# Substitutions in a nanobody against a DUF2141 domain

A phenylalanine, followed directly by a tyrosine, marks the middle of a β-strand in the target, a DUF2141 domain-containing protein from Flavobacteriales. The strand offers aromatic rings to lean against and backbone groups for hydrogen bonding. The binder is a 112-residue nanobody, numbered sequentially along its chain rather than by an antibody scheme.

Target sequence: MKKIISFFTFLFCSLVFAQTQPKEFTLNIENLKGVDGFLKIDIYRNVENYTRGINAYKSFYIRVEDKEKYQLSIKDFPNNYYAIKVFLDTNHNKVLDKTWIGIRKEPYAFSGNTKPYFREPTFEEAKILIDDSNREITMKLK

Starting nanobody: EVQLVESGGGLVQAGGSLRLSCVASGITVEDANLAWYRQPPGNERDWVATIYEEDTQYADSVKGRFTVSRDNAKNTLYLQMNSLEPEDTATYYCWDNQNDIWGQGTLVTVSS

Predicted complex (target, then binder):
């Protein structure tokens, strides 16, 4: 009886530990061309926030210098559909430029396969699925 | 409601040290994407340092002199400033990148 109780307690602790492991998402940004600046990354989960450019699910503003690529790892990233906007802010005098349109001659990328010529992609066009089998995405700046 | 409150600024002689604090509420500092900025008198805000998880970054002007860190139990971000120079004179702000929230700032004055 004592051995059975110890076995169940050990198994329960192992299950609890496994359930707390973070689901990691990896985003690779390429074609930085060694340009110095801040990499602005905004990740959205809904059409309204994506369209308005506000209340991103995750937002990053990362210094990059003399790099061709950057890898961002995000812990505790749930399975869902997301849309991702990325641009390289090369205006070193502006600390917080939240509007990507204000930096239109700077490199940028959107998630998804649709690349509209005269507008930003819609949320549906930029939308990608991140799940247990697809947790690494590569985006190339243009 | 996310709020950030900076403290620890003051008057210090060149070569001295200060530690700034940024106490957060409405977010958890432990894995937050946080930064220090400073605004010299009559100038725009300049980036100083960023911390996200275990990664830290520093502006060239402060590398080797400034260190960003956290105390998760106090939900507080720190900026340790050593070997202070008159050019470090500024109002220092902490910034929550995720929510785009700034603190009210703390003034650091470095005298020669």
């Amino acid at each position: 009886m004592k051995k059975i109780i110890s076995f169940f307690t050990f198994l329960f602790c192992s299950l609890v530990f496994a359930q707390t492991q973070p689901k990691e998402f990896t985003l690779n940004i390429e074609n930085l061309k060694g340009v110095d600046g801040f990499l602005k990354i905004d990740i959205y989960r809904n059409v309204e926030n994506y369209t308005r450019g506000i209340n991103a699910y995750k937002s990053f503003y990362i210094r990059v210098e003399d790099k061709e690529k950057y890898q961002l790892s995000i812990k505790d990233f749930p399975n869902n559909y997301y849309a991702i906007k990325v641009f390289l802010d090369t205006n070193h005098n502006k600390v917080l430029d939240k509007t990507w349109i204000g930096i239109r001659k700077e490199p940028y990328a959107f998630s998804g396969n649709t690349k509209p010529y005269f507008r930003e992609p819609t949320f549906e066009e930029a939308k990608i699925l991140i799940d247990d089998s697809n947790r690494e995405i590569t985006m190339k700046l243009k | 409601e996310v709020q950030l409150v900076e403290s620890g600024g003051g008057l210090v002689q060149a070569g001295g040290s200060l530690r700034l604090s940024c106490v957060a509420s409405g977010i958890t500092v432990e894995d937050a994407n946080l930064a220090w900025y400073r605004q010299p008198p009559g100038n725009e805000r300049d980036w100083v340092a960023t911390i996200y998880e275990e990664d830290t970054q520093y502006a060239d002007s402060v590398k080797g002199r400034f260190t960003v860190s956290r105390d998760n139990a106090k939900n507080t971000l720190y900026l340790q400033m050593n070997s202070l120079e008159p050019e470090d004179t500024a109002t220092y702000y902490c910034w929550d990148n995720q929510n785009d929230i700034w603190g009210q700032g703390t003034l650091v004055t470095v005298s020669s």

All structures here are predicted, and the binding outcomes are computed from them rather than measured.

Initially, the nanobody's CDR1 and CDR3 meet the target from A56 to Y61, its CDR2 reaches target F60, R63 and K75, and its framework W47 rests against target F38 and R63. Each variant makes one substitution in the current lead, at first the starting nanobody, and is compared with it.

1. N97→H replaces a CDR3 asparagine that lies against target F60. In the computational screen, it is predicted to weaken binding greatly. H97 touches target S59, F60 and Y61 and hydrogen-bonds to the Y61 backbone, but the pose shifts, and binder E53 trades its salt bridge with target K75 for one with K58. The ring may fit only by displacing the nanobody.

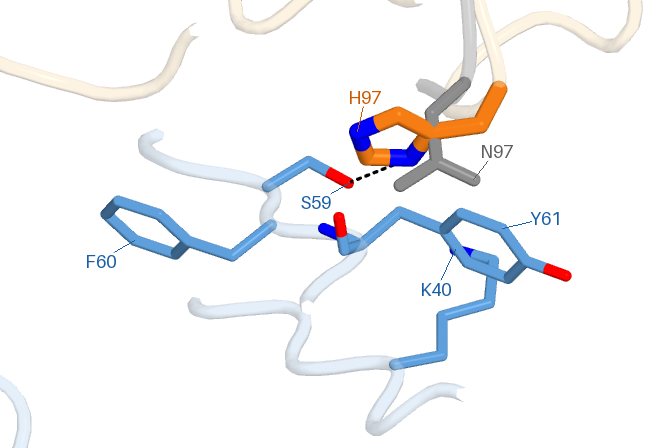
N97→H near target S59, F60 and Y61, with the old binder laid onto the new pose; the old side chain is gray, the new one orange and target residues blue. Each close-up shows one of several predicted models, with close polar atoms joined by dashes; only those that persist from model to model count as bonds in the text.

2. D100→Y changes a CDR3 aspartate with no lasting target contact. The variant's predicted affinity comes out far behind the current lead's. No reliable pose emerges, and the contacts do not explain why.

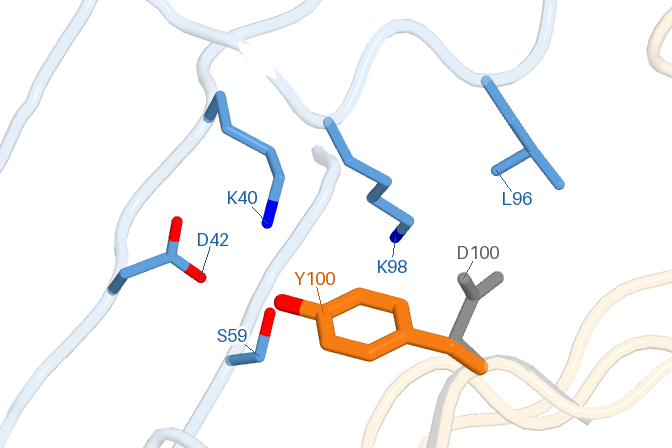
D100→Y, laid onto the earlier pose, near target K40, L96 and K98.

3. N33→K alters a CDR1 residue that hydrogen-bonds to the backbone of target S59. The computed verdict is strongly detrimental. The nanobody cannot be placed with confidence, perhaps because a long, charged side chain is hard to bury against the strand.

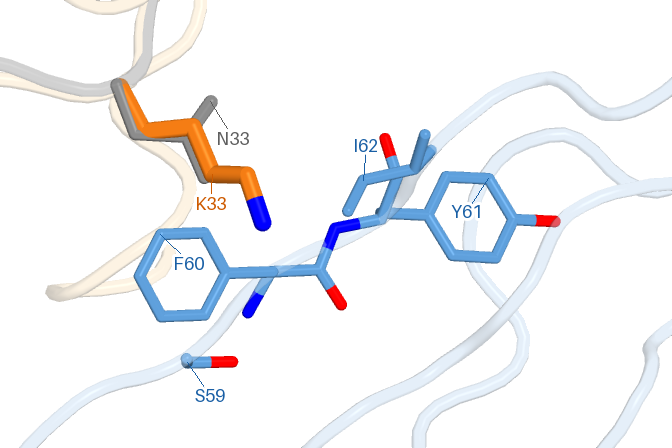
N33→K, laid onto the earlier pose, near target S59, F60 and Y61.

4. N33→Y exchanges the same partner of the target S59 backbone for an aromatic residue. Modelled binding is severely impaired. The pose is again uncertain; the ring may be too bulky, and it lacks the amide that made the bond.

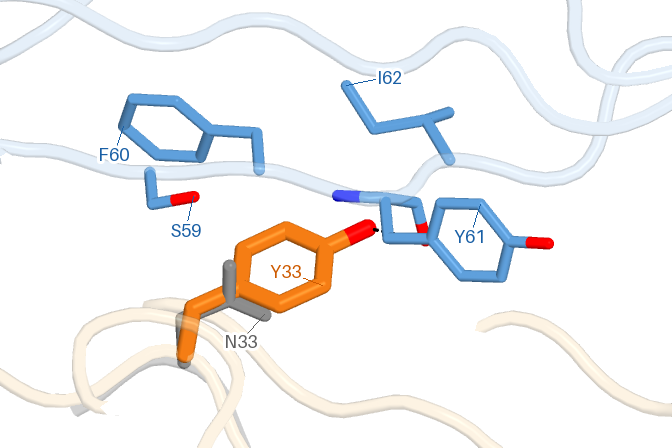
N33→Y beside target S59, F60, Y61 and I62.

5. N97→W puts tryptophan in place of the asparagine touching target F60. The screen predicts much weaker binding, and no dependable pose results. As with histidine, a ring probably asks for more room than this position has.

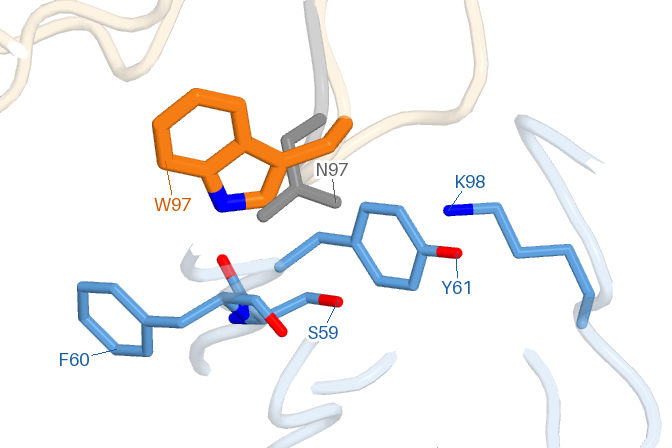
N97→W, laid onto the earlier pose, near target S59, F60 and Y61.

6. N33→D turns the amide bonded to the target S59 backbone into a carboxylate of similar size. Predicted affinity falls far behind the current lead's, and the complex is poorly defined. Size is an unlikely cause: aspartate adds a charge and lacks the NH₂ group that can donate to a backbone carbonyl.

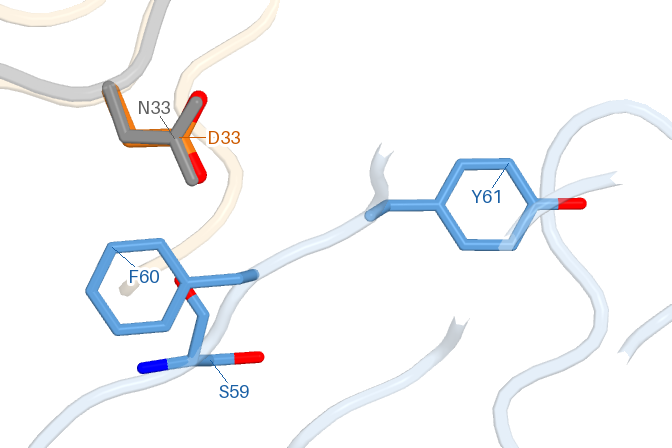
N33→D, laid onto the earlier pose, near target S59, F60 and Y61.

7. D100→G removes the side chain of the CDR3 aspartate that has no steady partner on the target. The computed effect is highly detrimental, with no trustworthy pose. Since both tyrosine and glycine fare badly, aspartate may help shape the loop, though the contacts cannot show this.

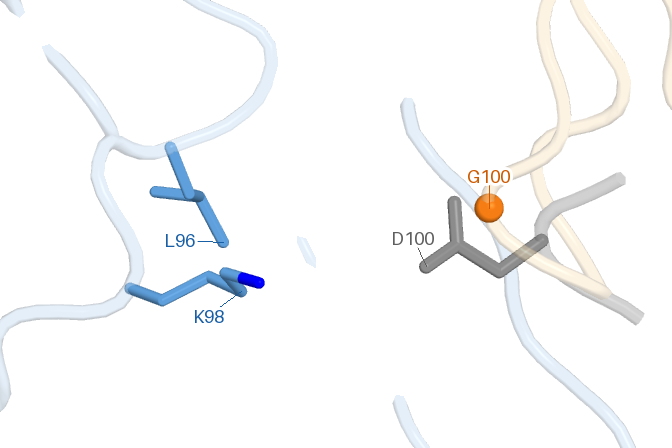
D100→G near target L96 and K98.

8. Q98→W replaces a CDR3 glutamine that hydrogen-bonds to the backbone of target A56, Y57 and S59 and leans on K58. Binding is predicted to be badly impaired, and the nanobody finds no settled position. An indole probably cannot reproduce the bonding of a flexible amide.

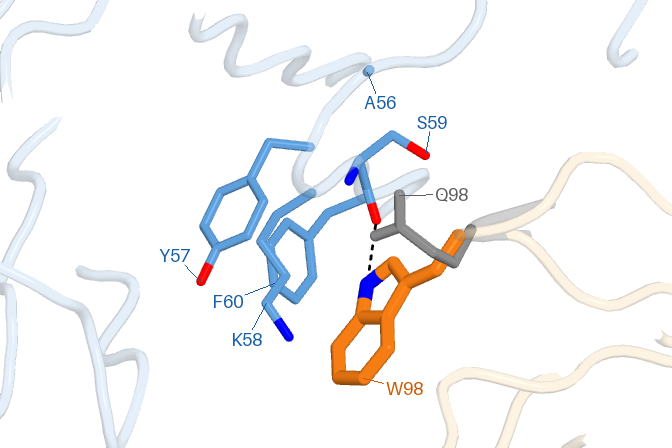
Q98→W beside target A56, Y57, K58 and S59.

9. Q98→F puts a smaller, nonpolar ring at the same contact with target A56 to S59. The screen predicts a large loss of binding, again without a credible pose. Both aromatic results suggest that this stretch needs a polar partner more than hydrophobic surface.

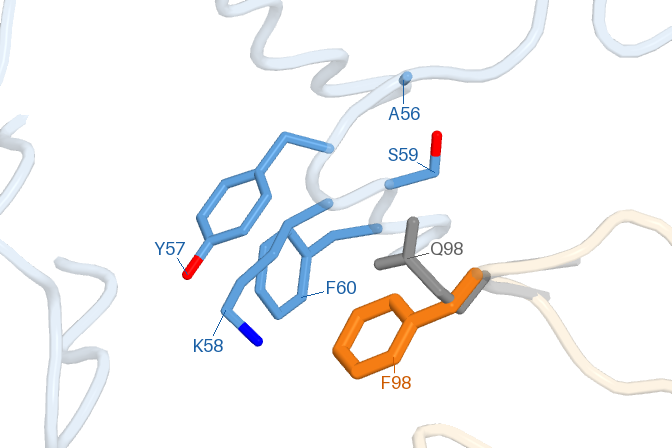
Q98→F beside target A56, Y57, K58 and S59.

10. D55→E lengthens a CDR2 side chain that makes no consistent target contact. The variant's predicted affinity comes out ahead, and it becomes the current lead. E55 has no steady contact either, but its neighbours change partners. Binder Y52 gains contact with target I62 and a hydrogen bond to Y70, while binder E53 loses its salt bridge to target K75 and settles against F60. The benefit is probably indirect, through the way CDR2 sits.

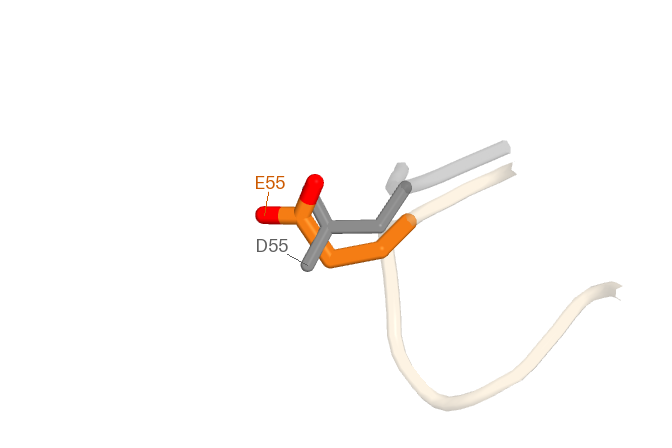
D55→E, with no target residue close enough to be drawn.

11. N97→T alters an asparagine that, in the new lead, touches target S59, F60 and Y61 and bonds to the S59 backbone. The computed verdict is strongly unfavorable. T97 keeps only the Y61 contact. Binder Q98 and E53 lose their backbone bonds to target S59 and K75, respectively, although binder D100 now touches target K98. Threonine is small and polar, so the reach and geometry of the amide seem to matter too.

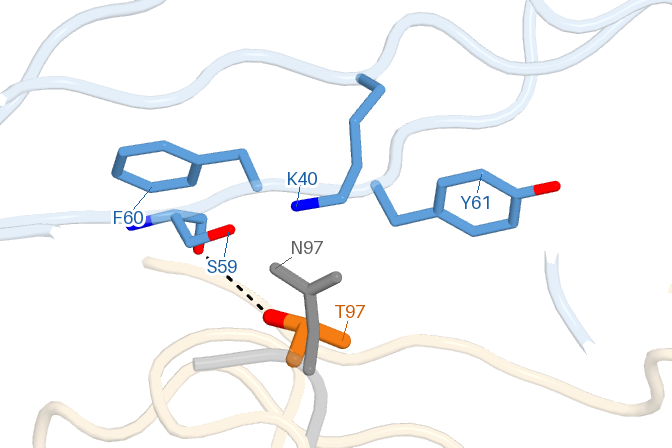
N97→T beside target S59, F60 and Y61.

12. N33→Q extends the amide that bonds to the target S59 backbone and now also touches F60. Modelled binding is essentially preserved, and the substitution is not carried forward. Q33 keeps the F60 contact and bonds to the target Y61 backbone instead. Binder E53 regains its salt bridge to target K75, while binder Y52 loses target I62, Y70 and L72. Unlike lysine, tyrosine or aspartate, a second neutral amide appears to fit.

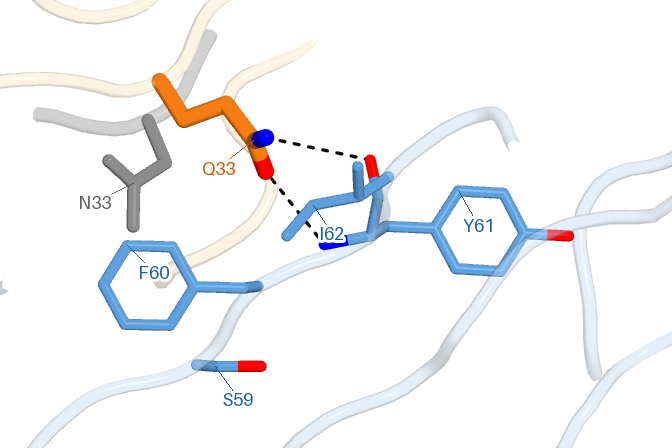
N33→Q beside target S59, F60, Y61 and I62.

13. E53→Y replaces a CDR2 glutamate that touches target F60 and I74 and bonds to the K75 backbone. The screen predicts stronger binding, and this variant, which retains E55, becomes the current lead. Y53 lies against target K75. Binder Y52 leaves target I62, Y70 and L72 to touch K75 as well and bond to its backbone. Lysine's long aliphatic stem can suit aromatic neighbours, which may explain the gain.

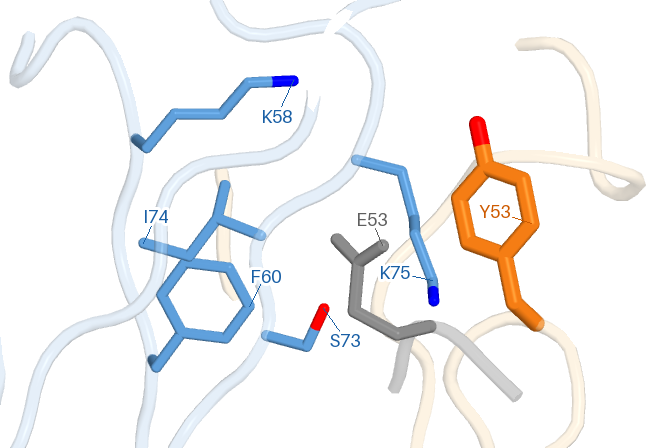
E53→Y near target F60, I74 and K75.

14. Y52→D removes the CDR2 ring that now touches target F60 and K75, at a residue also bonded to the K75 backbone. Predicted affinity comes out far behind the current lead's, and no pose is well supported. A negative charge near the lysine apparently cannot make up for the lost aromatic surface.

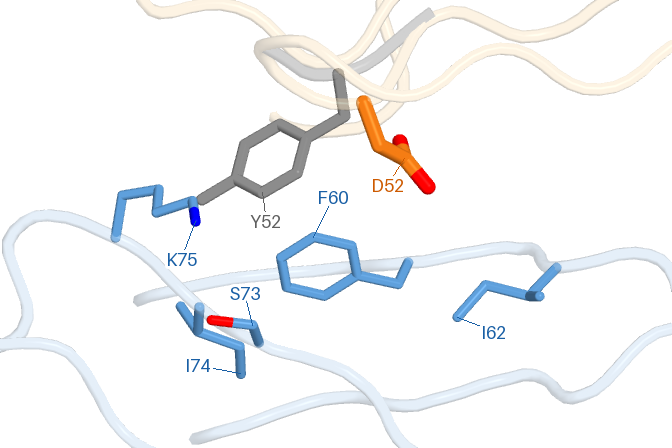
Y52→D, laid onto the earlier pose, near target F60, I62 and K75.

15. Q57→D changes a CDR2 glutamine that lies along target R63 and hydrogen-bonds to its backbone. The computed outcome is markedly detrimental. D57 only grazes the arginine. Although the charges are complementary, aspartate is probably too short to keep the contact, and its side chain cannot donate a hydrogen bond.

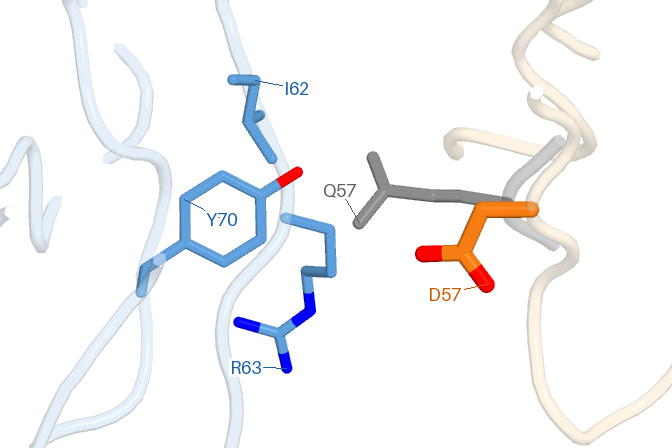
Q57→D near target I62, R63 and Y70.

16. N97→L swaps the asparagine against target F60 for a hydrocarbon side chain of similar shape. Modelled binding is heavily impaired, and the placement becomes unreliable. Taken with histidine, tryptophan and threonine, this suggests that the position needs both asparagine's compact shape and its amide.

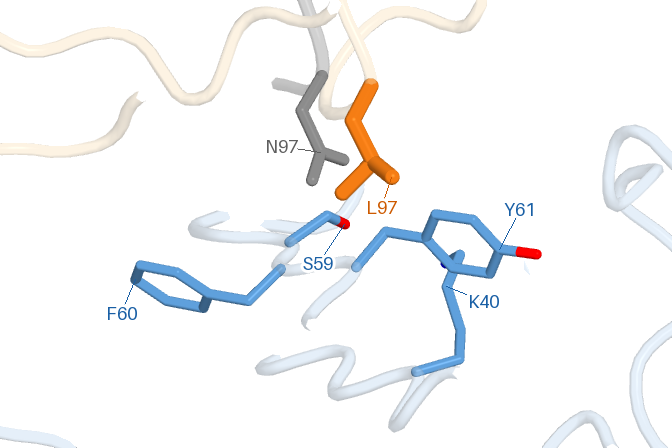
N97→L near target S59, F60 and Y61.

17. N33→Q returns, now in the lead containing Y53, where N33 still touches target F60 and bonds to the S59 backbone. The screen predicts stronger binding, and the variant becomes the current lead. Q33 again keeps F60 and bonds to the target Y61 backbone. Binder N97 gains contact with target S59, while binder Q98 loses its bond to target Y57. This time binder Y52 loses nothing, which may be why a substitution that was neutral in variant 12 now helps.

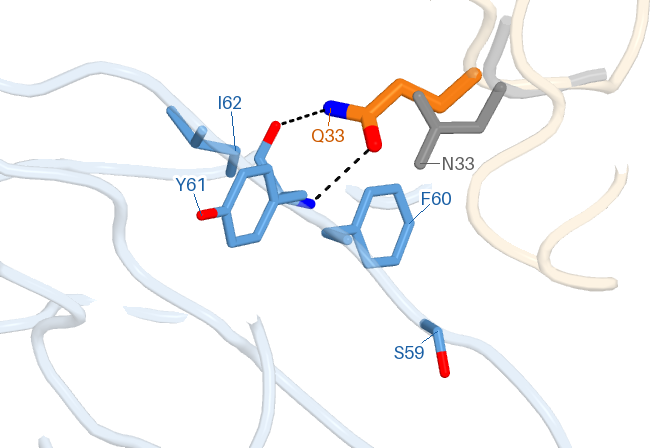
N33→Q in the Y53 background, beside target S59, F60 and Y61.

18. W95→K replaces the tryptophan at the base of CDR3 that rests against target Y61. Predicted affinity drops far behind the current lead's. K95 makes no lasting target contact. Binder Y52 loses target K75 and binder N97 loses its bond to target S59, while binder E54 and E55 gain polar links to target K75 and Y70, respectively. The aromatic pairing probably steadies the surrounding interface.

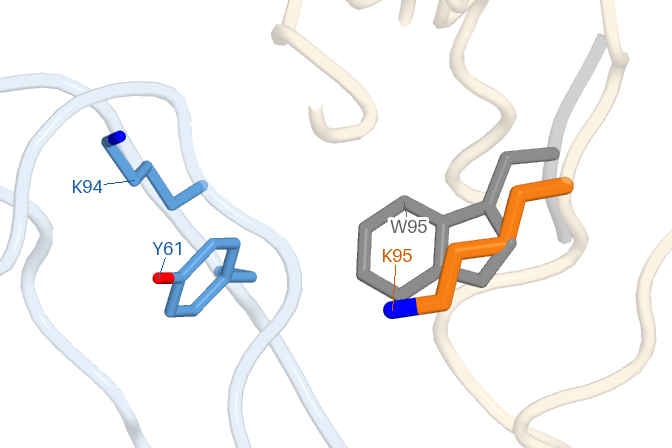
W95→K near target Y61 and K94.

The best design overall is variant 17, which carries D55→E, E53→Y and N33→Q. It is predicted to bind far better than the starting nanobody, and its interface is modelled with confidence.

Final nanobody: EVQLVESGGGLVQAGGSLRLSCVASGITVEDAQLAWYRQPPGNERDWVATIYYEETQYADSVKGRFTVSRDNAKNTLYLQMNSLEPEDTATYYCWDNQNDIWGQGTLVTVSS

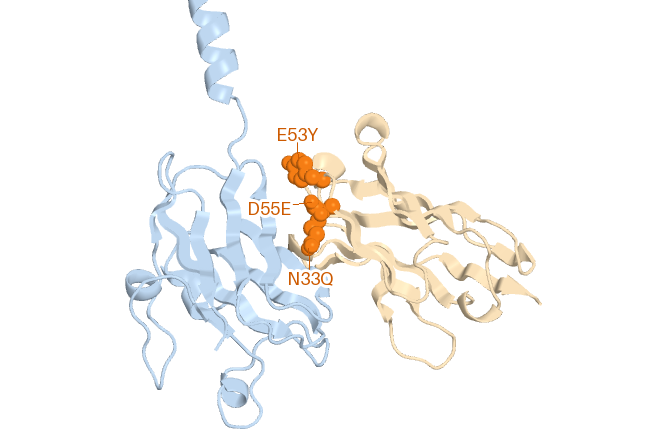
The whole final complex, with the target pale blue, the binder pale orange and the side chains that differ from the start shown as orange spheres.

The predictions favor neutral amides along the target's backbone: binder Q98 at A56 and S59, binder N97 at S59, binder Q33 at Y61 and binder Q57 at R63. Length matters, with asparagine preferred to every replacement tried at binder position 97, and glutamine gaining at 33 once Y53 is present.

They also favor aromatic side chains around these bonds: binder W95 against target Y61, binder Y52 against target F60 and K75, and binder Y53 against K75. Binder W47 covers target F38 and R63, and binder D60 sits near the like charge of target E65, but neither position is tested. Away from direct contact, the models prefer glutamate at binder position 55 and aspartate at 100.

The changes to avoid, on these predictions, are rings at binder positions 33, 97 and 98, leucine or threonine at 97, and the charged replacements tried at 33, 52, 57 and 95. Even beside its lysine and arginine, this target appears to favor aromatic contact and well-placed amides over an opposite charge.